Designing a nanobody against a helical face of 8-oxo-dGTP diphosphatase

How can one binder suit a surface that is part greasy, part acidic and part basic? This helical site on 8-oxo-dGTP diphosphatase from Anaerobium acetethylicum sets leucine and tyrosine among glutamates, lysines and arginines. Covering nonpolar groups is generally rewarded, but stripping water from charged ones has a cost that well-placed partners must repay.

The target sequence is: MSGMSRKNHQMVGGRLLQTNKRYSQLKERQKEKIGLWMYEATYEFYKEHRDLPKGKAQEEIIRSVYEHIEEAGIWIPFYEVKNRYHSKLNTILKHCKRELQE

The starting nanobody (VHH) sequence is: QVKLEESGGGLVQAGGSLRLSCAASGSTDGIVLMGWFRQAPGKEREFVADIFLDSGRAYYADSVKGRFTIYRDNYKNTVYLQMNSLKPEDTAVYYCNARGLDSPDEYWGQGTQVTVSS

All structures and effects on binding described here are computed, and none comes from an experiment. Residues are numbered sequentially along each chain, without an antibody numbering scheme. Mutations are always in the nanobody, and each mutant is built on and compared with the working design, the best one so far.

Q: In the binder's CDR3 loop, S103 grazes target H95 and E106 rests against target R98. What does S103N+E106D do?

A: Predicted affinity increases, and this mutant becomes the working design. The backbones of N103 and neighboring P104 hydrogen-bond to target H95, while D106 adds a salt bridge to its packing on target R98. The shorter acid may place its charge better, though either mutation could be responsible.

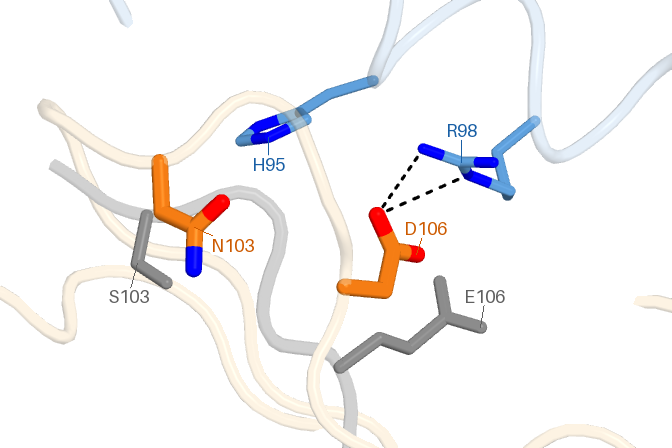
S103N+E106D near target H95 and R98, with old side chains gray, new ones orange and target residues blue. These views use one predicted model apiece and draw its polar contacts as dashes; a bond that most other predictions lack is treated as absent in the text.

Q: P104 has that backbone bond to target H95, and D105 forms a salt bridge with target K94. How does P104D+D105R fare?

A: Predicted binding is reduced. The backbone of D104 bonds to target R98 instead, which R105 only brushes, and binder D106 stops packing there. Losing proline's rigidity or placing a positive charge near basic residues could each unsettle the loop.

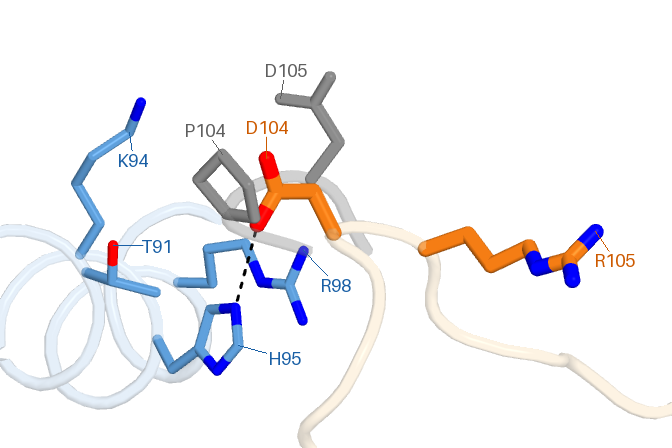
P104D+D105R with target T91, K94, H95 and R98.

Q: S55 in CDR2 lightly touches target E40, while D105 pairs with target K94. What follows from S55G+D105I?

A: The mutant scores below the working design. Neither new residue keeps a steady hold on the target, and packing is lost elsewhere, including binder L33 on target Y39. Giving up a charge pair with nothing in return is a plausible cause.

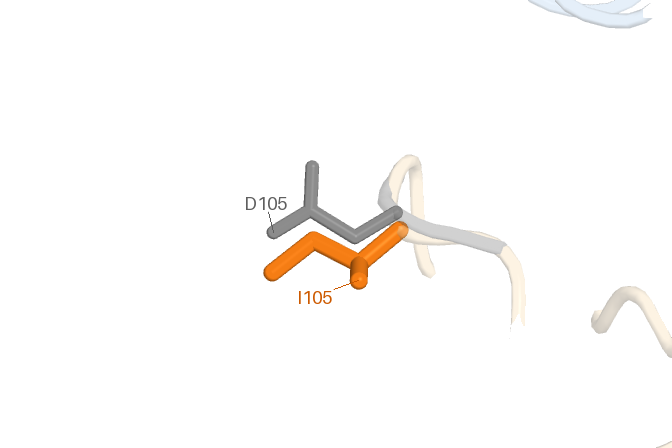
D105I, with the old binder overlaid on the new pose and no target residue close enough to draw.

Q: P104 meets target H95 through its backbone. What happens with P104L alone?

A: The mutation is predicted to be deleterious. L104 makes only slight contact with target H95, and its neighbors suffer too: N103 loses its bond to target H95, and D105 its bridge to target K94. Proline's ring probably holds this stretch in a shape that presents those groups.

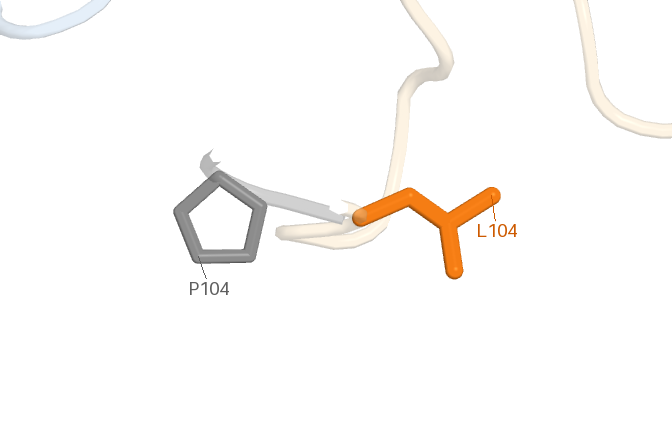
P104L, with the old binder overlaid on the new pose and no target residue within drawing range.

Q: D102 and D106 in CDR3 form salt bridges with target K88 and R98, respectively. What is the effect of D102E+D106R?

A: Predicted affinity decreases sharply. Binder E102 finds no steady partner. R106 pairs with target E99 instead of R98, and the backbone bonds from N103 and P104 to target H95 disappear. The charge reversal may pull the loop out of position, so a new salt bridge need not be a net gain.

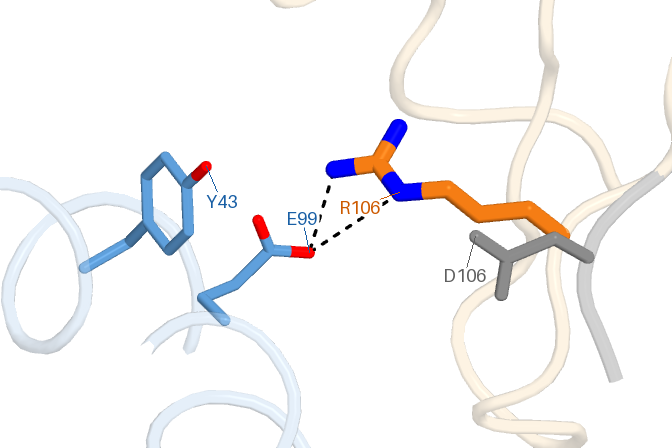
D106R near target Y43 and E99, with the old binder overlaid on the new pose.

Q: F52 in CDR2 nestles against target L36, Y39, E40 and Y43. What does adding a hydroxyl through F52Y do?

A: It is computed to be strongly unfavorable. The complex can no longer be modelled reliably, so new contacts cannot be read. The phenyl ring presumably fits snugly, leaving little room or no partner for a polar tip.

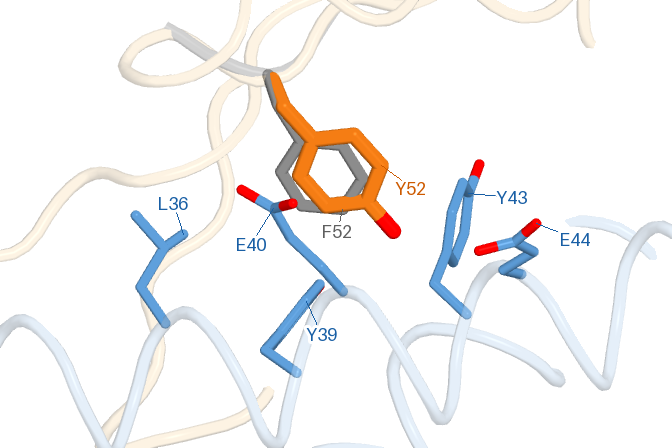
F52Y overlaid on the earlier pose, among target L36, Y39, E40, Y43 and E44.

Q: F52 occupies that same patch, while binder R99 in CDR3 packs against target H95 and pairs with target E99. What about F52M+R99E?

A: Predicted binding is greatly reduced, and the binder's placement becomes uncertain. Methionine lacks the flat ring, and the new glutamate would face an acid on the target. Either could account for the loss.

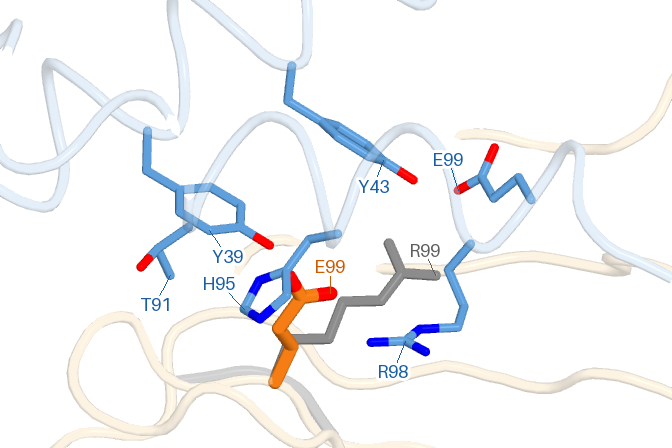
R99E overlaid on the earlier pose, near target Y39, Y43, H95, R98 and E99.

Q: D54 in CDR2 lies against target L36, and D102 pairs with target K88. How does D54L+D102E compare?

A: It scores far below the working design, with no dependable pose. Leucine looks a natural partner for target L36, and glutamate preserves the charge, so the earlier contacts do not explain this result.

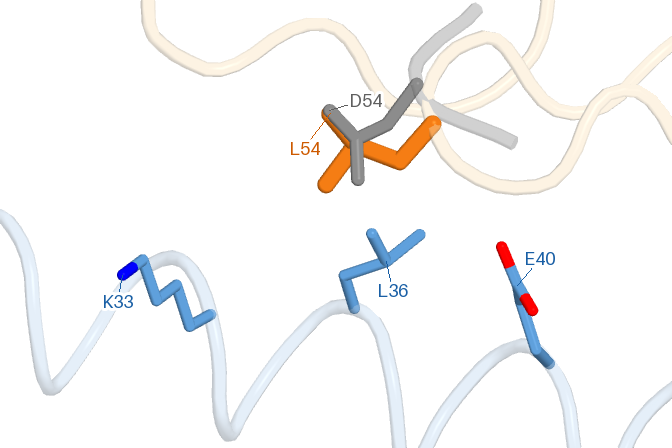
D54L with target K33, L36 and E40.

Q: D105 pairs with target K94, and D106 with target R98. What comes of D105E+D106A?

A: A large decrease in affinity is predicted, and no trustworthy arrangement emerges. Alanine cannot form the bridge to target R98, which may be the main cost, although the longer acid at 105 could also fit poorly.

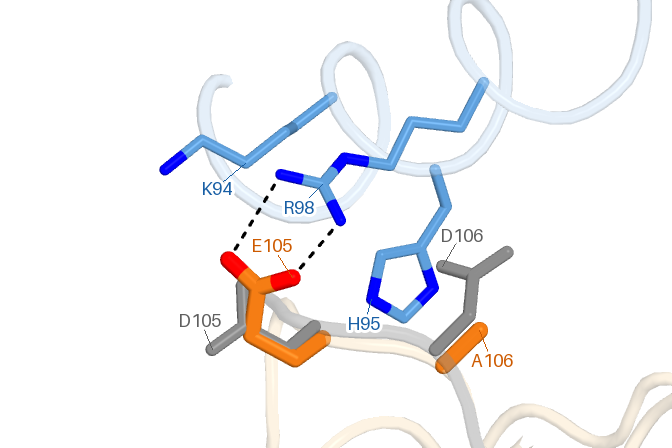
D105E+D106A with target K94, H95 and R98.

Q: L33 in CDR1 packs against target Y39 and Y43, and Y59 in CDR2 against target Y43 and K47. What does L33R+Y59F do?

A: The pair is predicted to be highly deleterious, leaving the binding mode unresolved. Arginine would push a long, charged chain into aromatic packing that suits leucine. That seems the likelier problem, but the lost hydroxyl at 59 is not tested separately.

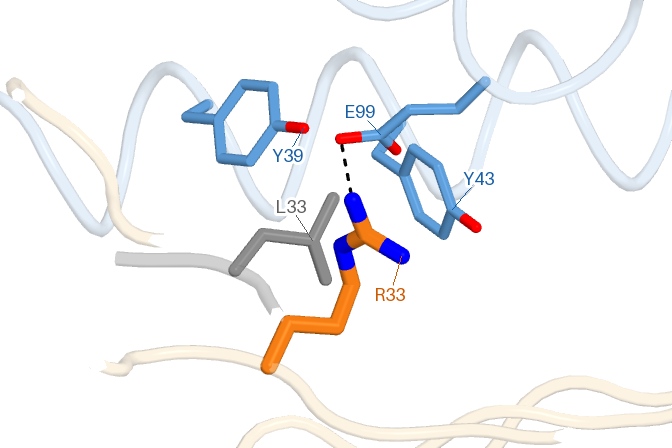
L33R with target Y39, Y43 and E99.

Q: D102 bridges to target K88, and the P104 backbone bonds to target H95. How does D102Q+P104A turn out?

A: Predicted affinity decreases. Q102 only skims target K88, T91 and H95, and A104 has no lasting contact. New framework contacts with target E102 appear, but binder N103, D105 and D106 all lose interactions. The resemblance to P104L points toward the missing proline.

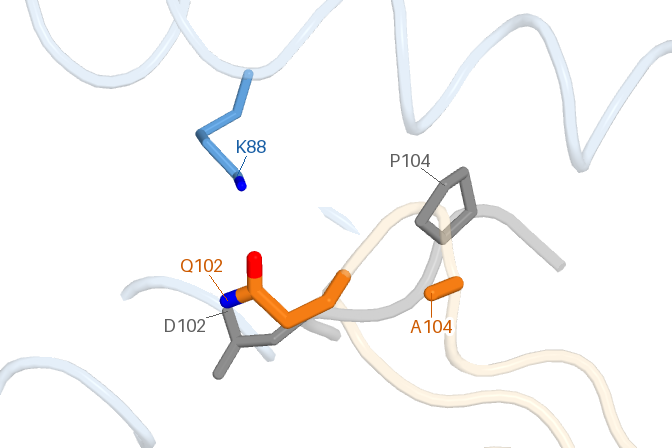
D102Q+P104A near target K88, with the old binder overlaid on the new pose.

Q: With D102 paired to target K88 and D106 to target R98, what is expected of D102F+D106T?

A: The change is computed to be very unfavorable, and the pose is too uncertain to interpret. Neither replacement can form a salt bridge. This is another large loss involving D106, which casts suspicion there, though the bulky ring at 102 may contribute.

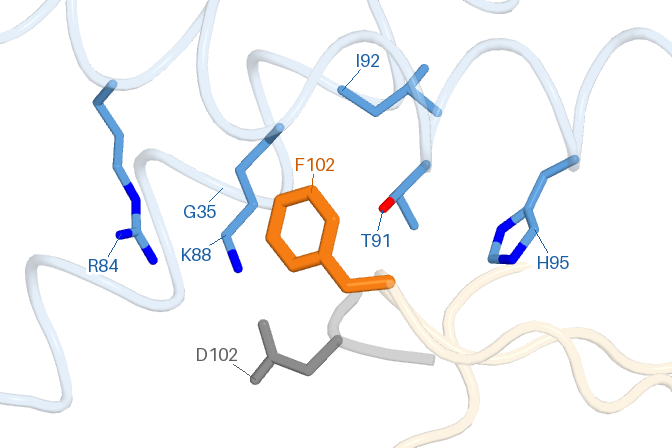
D102F near target G35, R84, K88, T91, I92 and H95.

Q: In CDR3, G100 lightly touches target T91 and H95, and L101 packs against target G35 and Y39. What does G100L+L101I do?

A: Predicted binding is essentially unchanged, and the working design stays. L100 just brushes target H95, while I101 keeps target G35 and trades Y39 for L36. Binder L33 and P104 lose their contacts with target Y39 and H95, respectively. These positions appear to tolerate aliphatic side chains, unless opposing effects cancel.

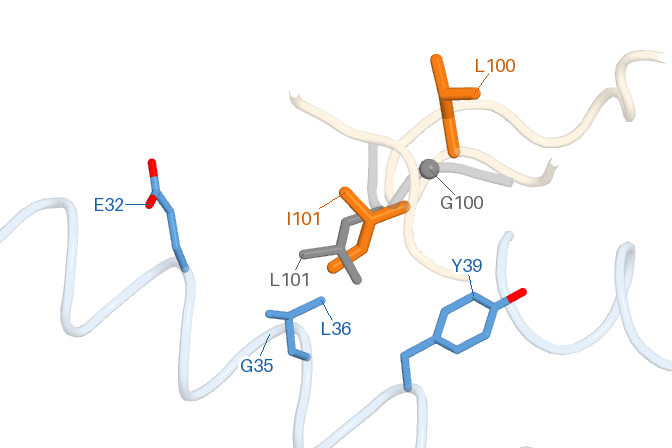
G100L+L101I with target E32, G35, L36 and Y39.

Q: S55 makes only glancing contact with target E40. What is the effect of S55K?

A: The mutation is predicted to be beneficial and joins the working design. K55 lies along target E40 and forms salt bridges with both E40 and E44. Lysine probably supplies the reach and positive charge that serine and glycine lack for this acidic patch.

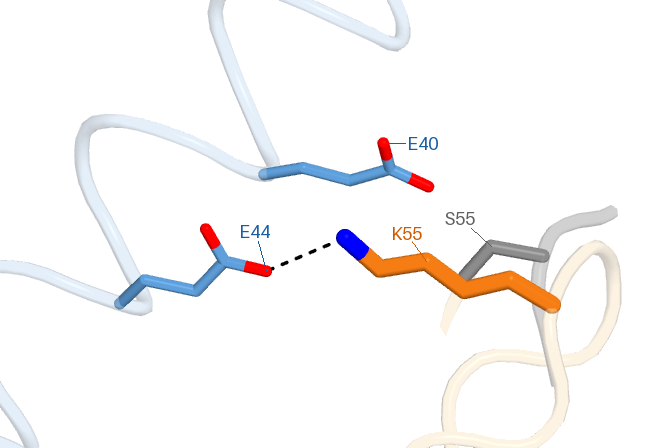
S55K with target E40 and E44.

Q: V32 in CDR1 packs against target L36 and Y39. Binder R99 now hydrogen-bonds to target Y43 besides contacting target H95 and E99. How does V32F+R99T fare?

A: It scores well below the working design, and no convincing complex is found. Threonine has neither arginine's length nor its charge, while phenylalanine may crowd the space that valine fills. The effects cannot be separated.

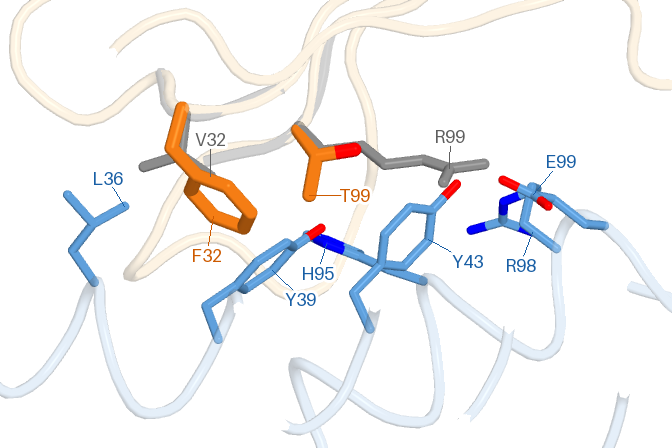
V32F+R99T overlaid on the earlier pose, near target L36, Y39, Y43, H95, R98 and E99.

Q: Binder R99 pairs with target E99, and D106 with target R98. What follows from R99N+D106E?

A: Predicted affinity decreases steeply, again without a reliable pose. Glutamate at 106 was compatible with a modelled complex in the starting design, so the loss of arginine is the stronger suspect.

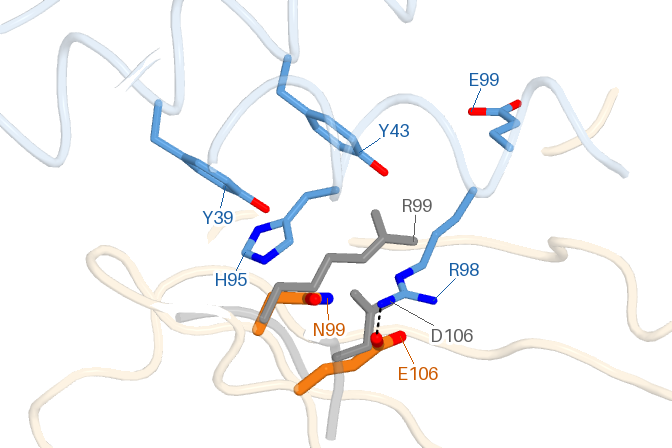
R99N+D106E with target Y39, Y43, H95, R98 and E99.

Q: D102 still forms its salt bridge with target K88. What does the charge reversal D102K do?

A: It is predicted to be roughly neutral and is not kept. K102 grazes target E32, the loop's backbone bonds to target H95 lapse, and D106 stops packing against target R98. The contacts do not explain why this costs so little, but the bridge to target K88 appears dispensable.

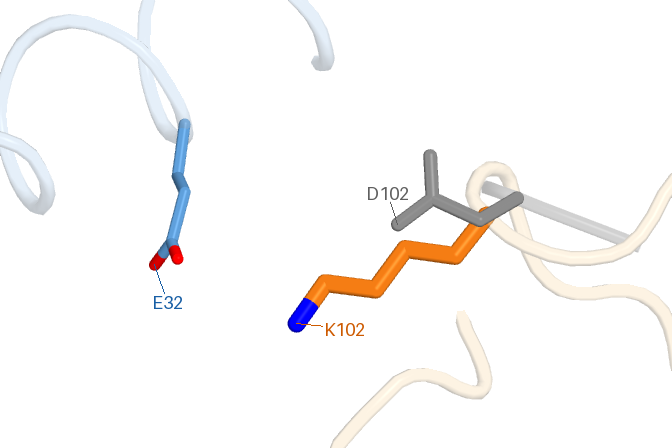
D102K near target E32, with the old binder overlaid on the new pose.

Q: D54 touches target L36 and sits near the like charge of target E40. P104 packs against target T91 and bonds to H95. What about D54N+P104D?

A: Predicted binding is much reduced. N54 scarcely reaches target L36, D104 has no stable contact, and binder D102 and N103 lose their links to target K88 and H95. Any relief of repulsion at 54 is probably outweighed by removing the proline.

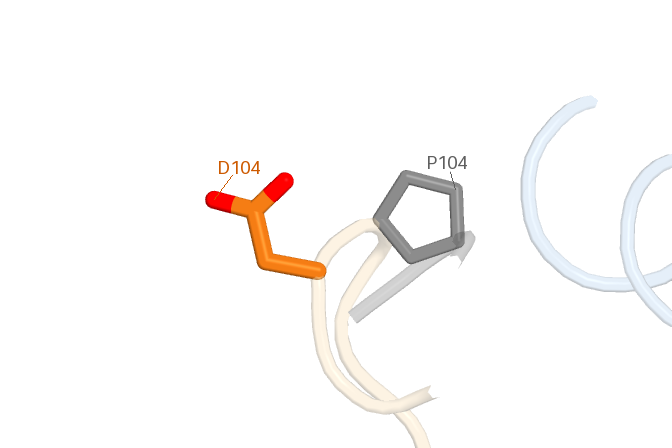
P104D, with the old binder overlaid on the new pose and no target residue near enough to show.

Q: G100 lightly touches target Y39 and H95, and D102 pairs with target K88. What does G100L+D102N do?

A: Predicted binding is improved, and both mutations enter the working design. L100 only brushes target H95, N102 hydrogen-bonds to target K88, and binder L33 regains its packing on target Y39. Asparagine may keep a polar link at a lower cost of shedding water, or leucine may steady the loop. Neither is tested alone.

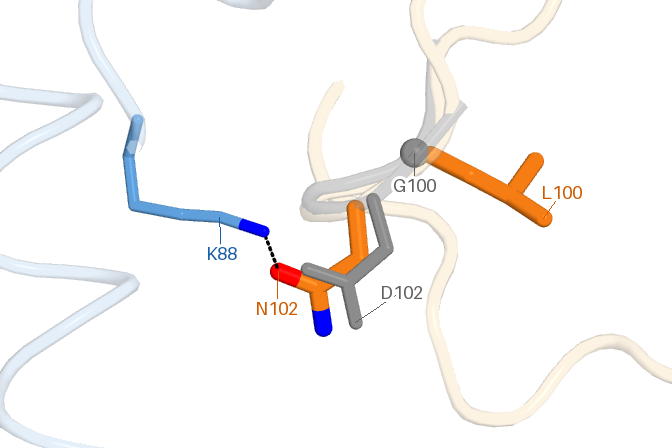
G100L+D102N with target K88.

The best design overall carries S55K+G100L+D102N+S103N+E106D. It scores far above the starting nanobody in predicted binding, with moderate confidence in the modelled interface.

Its sequence is: QVKLEESGGGLVQAGGSLRLSCAASGSTDGIVLMGWFRQAPGKEREFVADIFLDKGRAYYADSVKGRFTIYRDNYKNTVYLQMNSLKPEDTAVYYCNARLLNNPDDYWGQGTQVTVSS

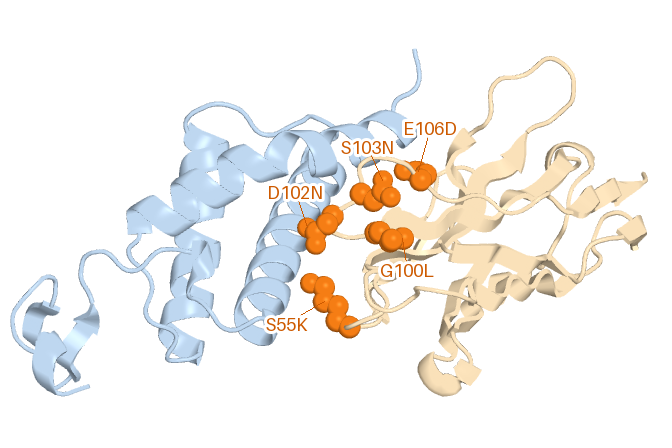
The final complex, with the target pale blue, the binder pale orange and side chains that differ from the start as orange spheres.

The predictions favor a nonpolar core with matched charges around it. Target L36, Y39 and Y43 are covered by binder V32, L33, F52, Y59 and L101. Position 52 has the clearest preference, for phenylalanine, where even an added hydroxyl is computed to be costly. The target's acids suit long, positive side chains: lysine at binder 55 for target E40 and E44, and arginine at binder 99 for target E99.

Along target H95 and R98, the models favor proline at binder 104, probably to position backbone hydrogen bonds, and aspartate at 106. Binder 102 needs no negative charge, and a neutral asparagine serves target K88. The predictions argue against replacing F52 or P104 and, less directly because those mutations came in pairs, against losing R99 or D106 or putting a charge at 33.